# Mutational analysis of a minibinder against a bacterial HEPN domain-containing protein

Target, a bacterial HEPN domain-containing protein: MDEQTIELAKYRIEKAREELQAAKYLLEKDIIKSALSSSYYSIFHSARALLVFKKLDSKKHSGVISFFNKEYVKMGLIDEKAKDILTKAFQIRVESDYVDFYVASIEEAKEQINNAEFFLNEILSFIKNHYNIGL

Starting minibinder, 89 residues: MTIEEAKELMLKQIDDIQTPEEYEQFLKNFEAKKDRFSKKMLEVAEAYKKDPNDDTGDPLFGLIVVMVGGNSDVVDRYLEKLEALKAAQ

In silico complex, binder last:
């Protein structure tokens, strides 16, 4: 595995960690829609970090979701729970952006933060076990 | 992608719901948001006509994901249909 691939994956994981920490802070301050958004972007960057190992990326959310599912979940490498988390987080982010009367709850934000943490840990564990790289 | 192509993909995704659980989830999500979907879909369709190639050129995808309640199997079937439609062009 070349150094540039590992450096880019580390960069994307650091972004995922930053977004997860931001989501927790935003929830503590009752900025709930922003906590949901940061939770999604933690998941998004975690998925993009994994895709680096197959030299895949996309400018579109649908592209990242499609690559992640096709290259890892459908291949039986990563559990379908991760696919469910990624897709649900994207749904919630879209609702918060486009639905004028979307009411976000503290419970929903807590659940999404927990999902983002689970997702990040699944990605890190997979990269360590499958690619032998500790990020 | 055109408005008609986006509608066709959405209808086919609905037709591709294959389990009672997927159908039940779709109905629950649709009923919860039905008053907003018509107006929002029109806004998305108009935005897409103006700039179909920008980085946010996936706003219809987001609404489709919302309409199916984030069901990842249905979304995956939609994305497979989208790939097939692009390959046919």
């Amino acid at each position: 595995m070349d150094e540039q691939t590992i450096e880019l994956a580390k960069y994307r994981i650091e972004k995922a960690r930053e977004e997860l920490q931001a989501a927790k802070y935003l929830l503590e301050k009752d900025i709930i829609k922003s906590a949901l958004s940061s939770s999604y972007y933690s998941i998004f960057h975690s998925a993009r970090a994994l895709l680096v190992f197959k030299k895949l990326d996309s400018k579109k959310h649908s592209g990242v979701i499609s690559f992640f599912n096709k290259e890892y979940v459908k291949m039986g490498l990563i559990d379908e729970k991760a696919k469910d988390i990624l897709t649900k987080a994207f749904q919630i982010r879209v609702e918060s952006d486009y639905v004028d009367f979307y009411v976000a709850s503290i419970e929903e934000a807590k659940e999404q933060i927990n999902n983002a943490e689970f997702f990040l840990n699944e990605i890190l564990s997979f990269i360590k076990n499958h690619y032998n790289i500790g990020l | 992608m055109t408005i008609e192509e986006a509608k066709e993909l959405m209808l086919k995704q609905i037709d591709d719901i294959q389990t009672p659980e997927e159908y039940e989830q779709f109905l629950k999500n649709f009923e919860a948001k039905k008053d907003r979907f018509s107006k929002k879909m029109l806004e998305v369709a108009e935005a897409y006509k103006k700039d179909p190639n920008d980085d946010t050129g996936d706003p219809l995808f987001g609404l489709i994901v919302v309409m199916v309640g984030g069901n990842s199997d249905v979304v995956d079937r939609y994305l497979e249909k989208l790939e097939a439609l692009k390959a046919a062009q």

The site is largely helical. On binder helix 3, F61 rests against target S62 and F90, V65 against F90 and Q91, and V66 against V94 and E95. On binder helix 4, S72 and V75 meet target T87, L79 meets I65 and S66, and acidic side chains pair with target K70, K74 and K83.

All structures and outcomes here are computational predictions, untested by experiment. Mutations are in the binder, and each mutant is compared with its parent, the best design up to that point.

## R to K at position 36, E to K at position 80

Predicted affinity is much lower with this pair, and the mutant cannot be placed reliably on the target. In the parent, R36 has no stable target contact, whereas E80 forms a salt bridge with target K74. Reversing that charge plausibly turns attraction into repulsion, though neither mutation is tested alone.

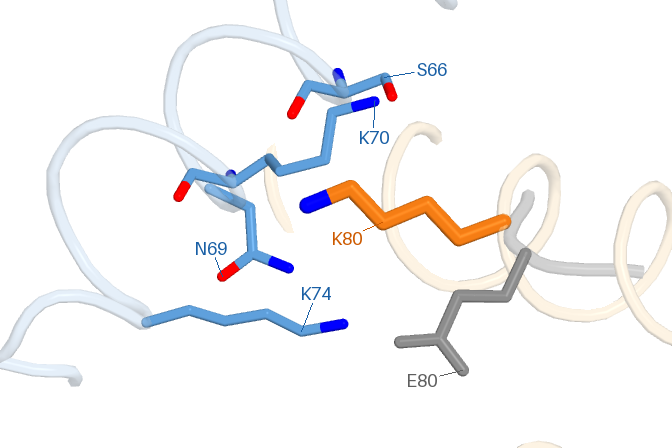
E to K at position 80, overlaid on the parent's pose, with the old side chain gray, the new one orange and target S66, N69, K70 and K74 blue. Here and below, any dashes link polar atoms that lie close in one sampled model; the description keeps to bonds found in a majority of the models.

## K to E at position 40, V to W at position 65

These mutations give a large predicted loss, leaving the binding mode uncertain. Binder K40 only grazes target V99, while V65 lies against target F90 and Q91. Tryptophan may be too bulky for that space, but the charge reversal could also contribute.

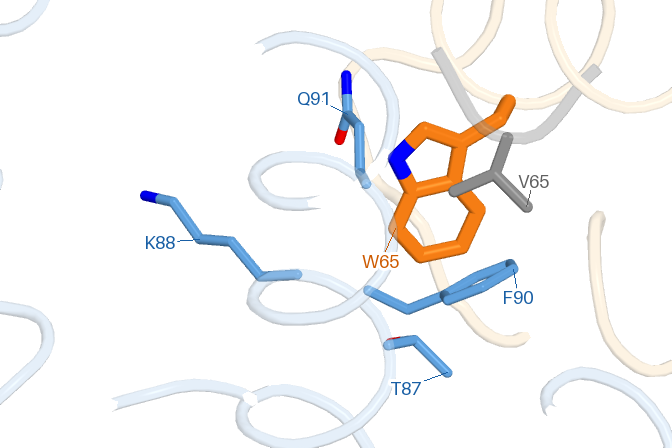
V to W at position 65, with target T87, K88, F90 and Q91.

## V to H at position 75

This mutation is expected to hurt badly. The parent's V75, on helix 4, sits against target T87, and no dependable complex emerges with histidine. A larger, polar ring probably fits poorly where a compact aliphatic group meets the threonine.

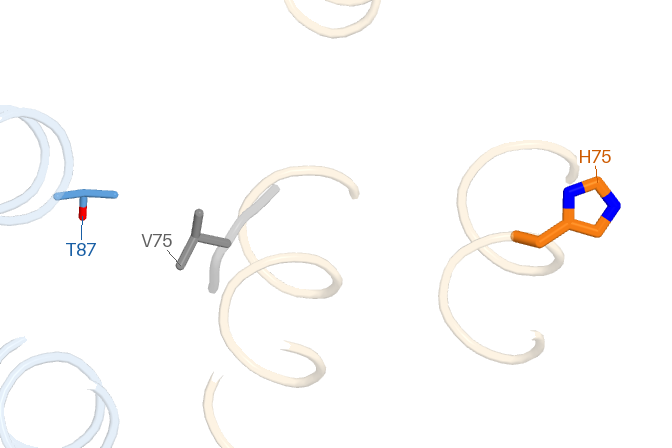
V to H at position 75, overlaid on the parent's pose beside target T87.

## G to S at position 70

Serine here brings a large predicted loss. Binder G70 lies in a loop that brushes target T87, K88 and Q91, and the mutant has no reliable placement. Such light contacts explain little; the loop may need glycine's backbone freedom or lack room for a side chain.

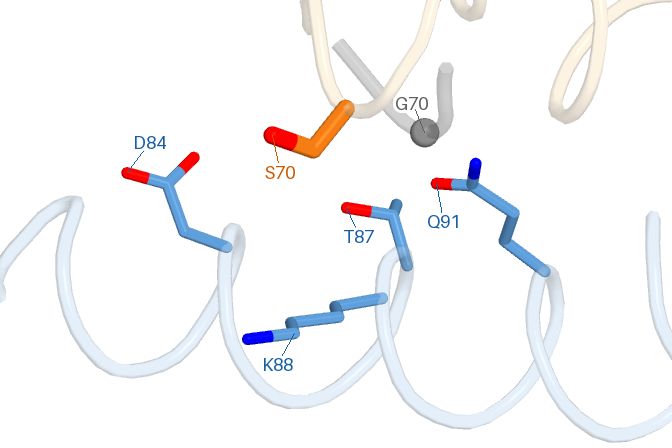
G to S at position 70, with target D84, T87, K88 and Q91.

## F to E at position 61, E to M at position 83

Predicted affinity falls sharply, and the complex is poorly defined. The pair removes both the aromatic ring lying against target S62 and F90 and the carboxylate paired with target K70. Burying a charge beside F90 is likely costly, although the two effects cannot be separated.

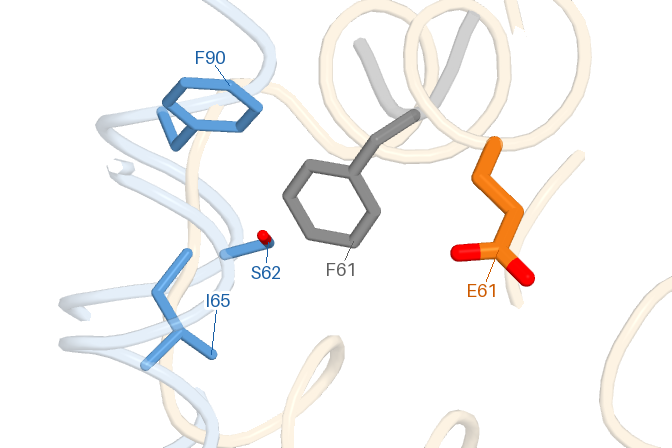
F to E at position 61, overlaid on the parent's pose near target S62, I65 and F90.

## F to R at position 61, L to A at position 63

The result is a large predicted loss, without a trustworthy pose. Binder L63 makes no consistent target contact in the parent, so suspicion falls on replacing the ring beside target F90 with another charged group. Alanine could also weaken the binder's own packing.

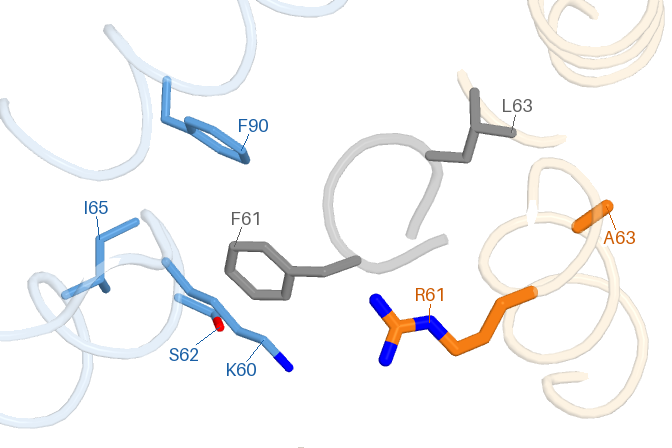
F to R at position 61 and L to A at position 63, overlaid on the parent's pose near target K60, S62, I65 and F90.

## V to I at position 66

Predicted affinity is essentially unchanged, and the parent is kept. Valine touches target V94 and E95, whereas isoleucine retains only E95; binder L79 also trades target S66 for S62. The site appears to accommodate an extra carbon without benefiting from it.

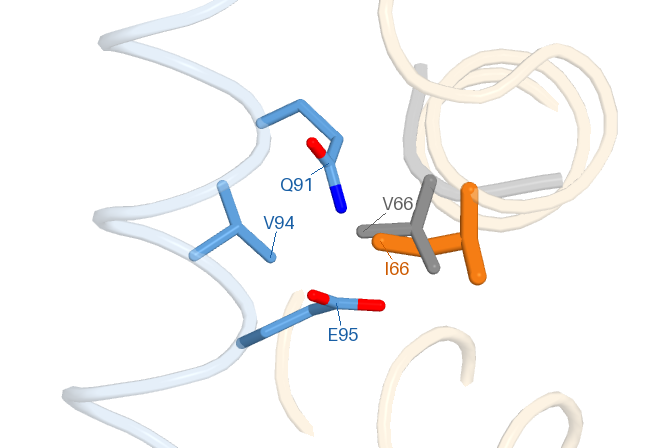
V to I at position 66, with target Q91, V94 and E95.

## R to V at position 36, D to A at position 55

Together these mutations are expected to hurt, and the mutant's placement is uncertain. Binder R36 has no persistent target partner and D55 only skims target K60, so direct contacts offer little explanation. Losing a negative charge near that lysine is one possibility.

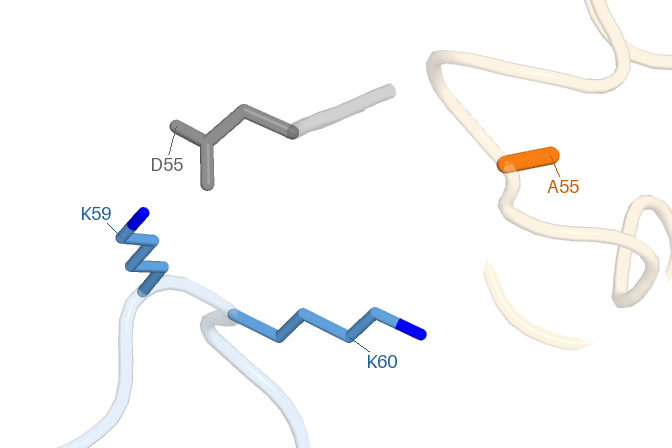
D to A at position 55, overlaid on the parent's pose near target K59 and K60.

## R to F at position 36, S to Q at position 72

This mutant has much lower predicted affinity and no well-defined pose. Unlike R36, the parent's S72 is closely engaged, fitting against target K83 and T87 and hydrogen bonding to D84. Glutamine may be too long for that geometry, though an effect of phenylalanine is not excluded.

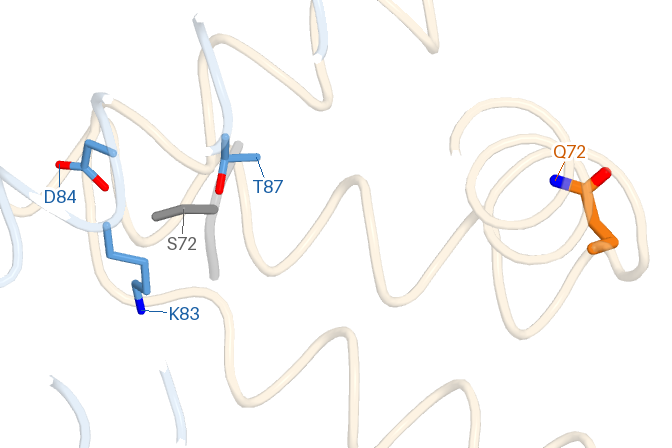
S to Q at position 72, overlaid on the parent's pose near target K83, D84 and T87.

## F to N at position 61

A large predicted loss follows from this mutation alone. The ring that meets target S62 and F90 is gone, and the complex cannot be modelled with confidence. Since neutral asparagine fares poorly, as do the mutants carrying either charge here, the position probably needs hydrophobic bulk.

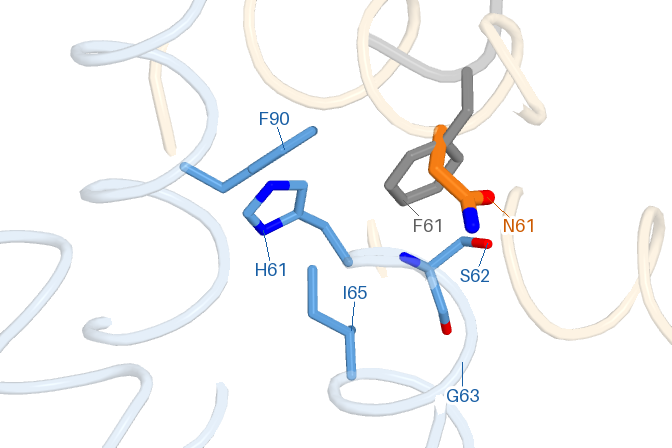
F to N at position 61, overlaid on the parent's pose near target S62, I65 and F90.

## F to L at position 37, D to E at position 54

The pair yields a predicted gain, and this mutant becomes the parent. Neither residue at binder position 37 has a stable target contact, while E54 just reaches target K60, which D54 does not. Nearby, binder D55 gains a salt bridge with K60, and D58 comes to rest against it. The benefit may be indirect, through better seating of helix 3, and cannot be assigned to either mutation.

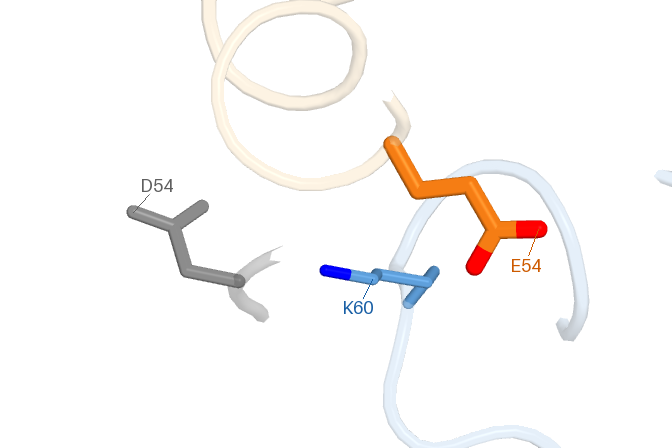
D to E at position 54 beside target K60, with the previous binder overlaid on the new pose.

## L to W at position 63, L to I at position 79

These mutations are expected to hurt severely, and no reliable complex is obtained. In the parent, L63 lightly touches target Y98 and L79 lies against target S66. Tryptophan may crowd its surroundings, or the β-branched isoleucine may disturb the fit of helix 4.

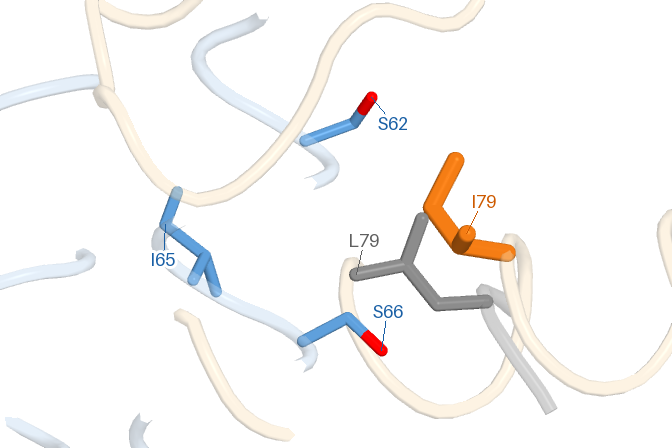
L to I at position 79, overlaid on the parent's pose near target S62, I65 and S66.

## G to T at position 70, S to Q at position 72

Predicted affinity is far lower, and the pose is doubtful. Both mutations add bulk near target T87, and one replaces the serine that hydrogen bonds to target D84. Alongside the earlier mutants at these positions, this suggests that the turn into helix 4 needs small residues.

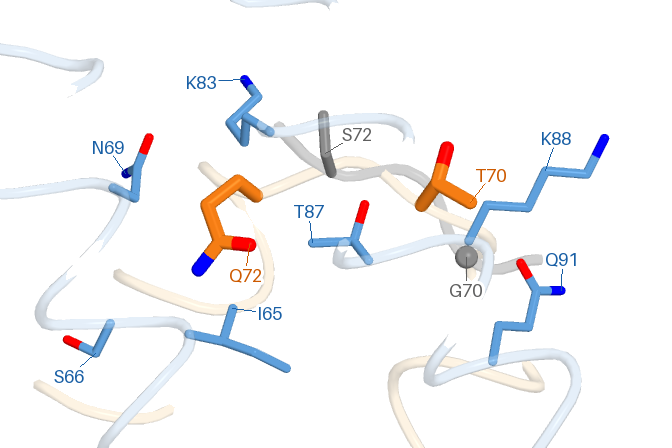
G to T at position 70 and S to Q at position 72, with target residues including K83, T87, K88 and Q91.

## D to E at position 58

Predicted affinity is higher, and the mutation is carried forward. Glutamate keeps aspartate's contact with target K60 and adds hydrogen bonds to the backbone of target H61 and S62 and to the S62 side chain. The charge is the same, so the extra methylene probably supplies the reach needed to meet these donors.

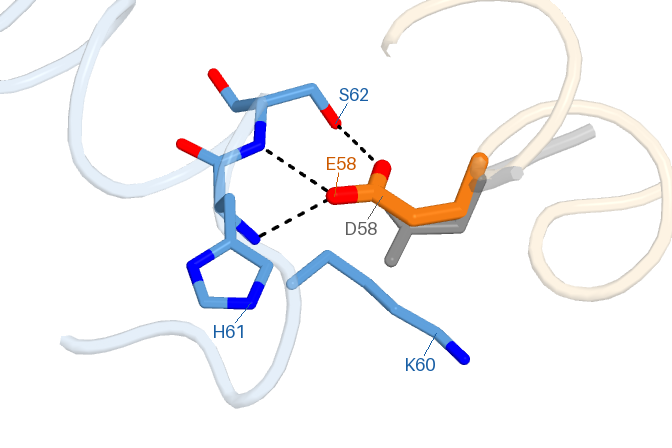
D to E at position 58, with target K60, H61 and S62.

## D to S at position 76

This mutation produces a predicted loss. Binder D76 rests against target N69 and hydrogen bonds to it, whereas the shorter serine hardly reaches it. New contacts of binder S72 with target D84, and of binder L79 with target I65, apparently do not compensate.

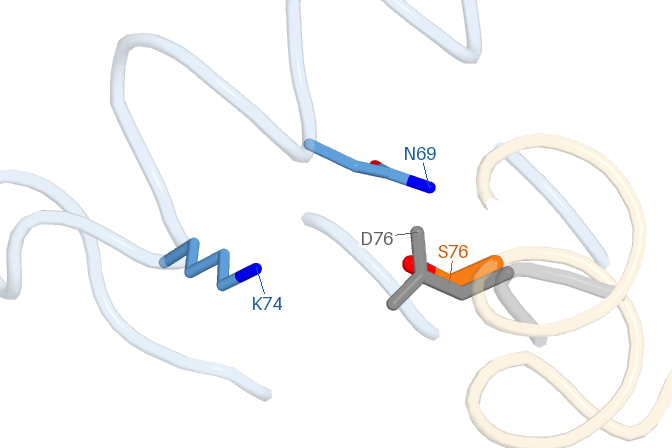
D to S at position 76, with target N69 and K74.

## R to H at position 36, E to L at position 58

The predicted loss is large, and the binding mode becomes unclear. The parent's R36 makes only glancing contact with target V99, while E58 hydrogen bonds to target H61 and S62. Leucine's side chain cannot make those bonds, which is the likelier cause, although it is not isolated.

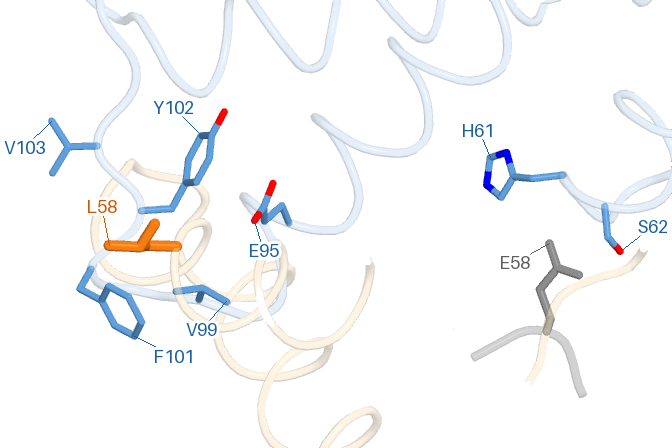
E to L at position 58, overlaid on the parent's pose, with target residues including H61, S62, E95 and V99.

## S to A at position 72, L to Y at position 79

This combination is expected to hurt greatly and gives no convincing pose. Alanine is small but lacks the hydroxyl that bonds to target D84, while tyrosine puts a large ring where leucine meets target S66. Either change could be responsible.

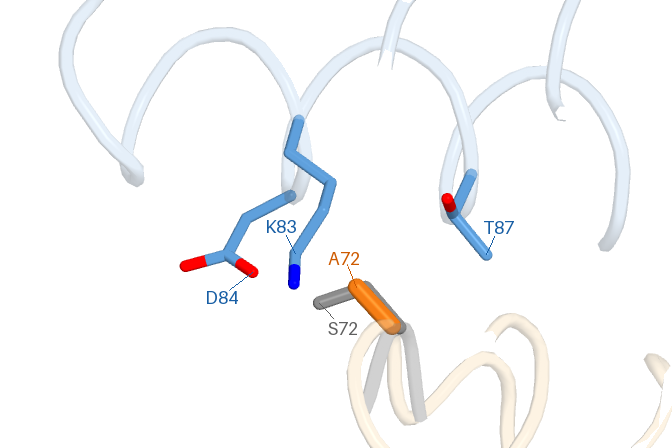
S to A at position 72, with target K83, D84 and T87.

## V to T at position 65, D to N at position 73

These mutations give a large predicted gain, and both are kept. Threonine, similar in shape to valine, preserves the contacts with target F90 and Q91. Binder D73 forms a salt bridge with target K83 but lies close to the like-charged target E80; N73 hydrogen bonds to K83 without that conflict. On helix 2, binder K33 gains a salt bridge with target E95, and L37 settles against target Y98. Relief of repulsion is a plausible explanation, but the hydroxyl of T65 may also matter.

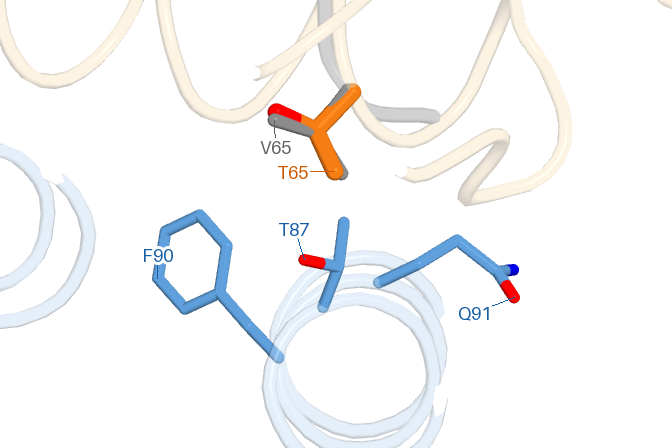
V to T at position 65, with target T87, F90 and Q91.

## The resulting design

The best design overall is this last mutant: MTIEEAKELMLKQIDDIQTPEEYEQFLKNFEAKKDRLSKKMLEVAEAYKKDPNEDTGEPLFGLITVMVGGNSNVVDRYLEKLEALKAAQ

It carries F to L at position 37, D to E at positions 54 and 58, V to T at position 65 and D to N at position 73. Its predicted affinity is much higher than that of the starting design, and its interface is modelled with confidence.

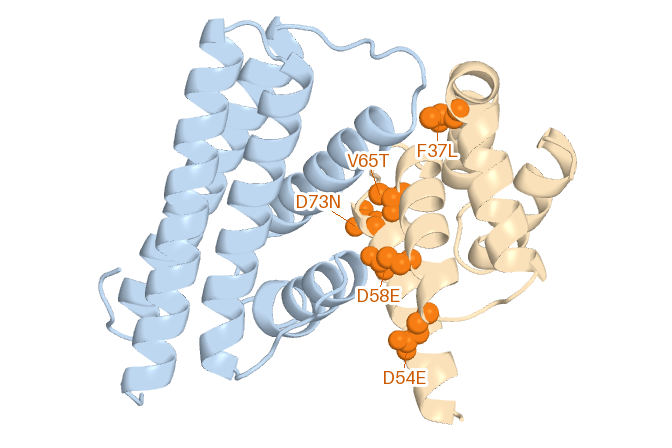
The final complex, with the target pale blue, the binder pale orange and side chains that differ from the start as orange spheres.

## What the target wants from a binder

On binder helix 3, the predictions favor phenylalanine at position 61 against target S62, I65 and F90, and glutamate at 58, long enough to hydrogen bond to target H61 and S62. An acid at 55 pairs with target K60. Compact, branched residues suit positions 65 and 66: threonine at the first, and valine or isoleucine at the second.

In the following loop and helix 4, they favor glycine at 70, serine at 72 for target D84, valine at 75 for T87 and aspartate at 76 for N69. The best design also has neutral asparagine at 73 near target E80 and K83, leucine at 79 against target S62, I65 and S66, and glutamate at 80 for target K74. Helix 2 extends the modelled interface, with binder K33 and R36 pairing with target E95, and binder L37, K40 and V44 lying against target Y98.

The predictions disfavor polar or charged replacements for binder F61, added bulk at 70 or 75, and shortening D76 to serine. Evidence from double mutants, which is less decisive, also argues against large side chains at 63, 65 or 72, replacing L79, and removing the acids at 55, 58 or 80. The changes favored here are modest ones that preserve the central packing while adjusting reach and charge around it.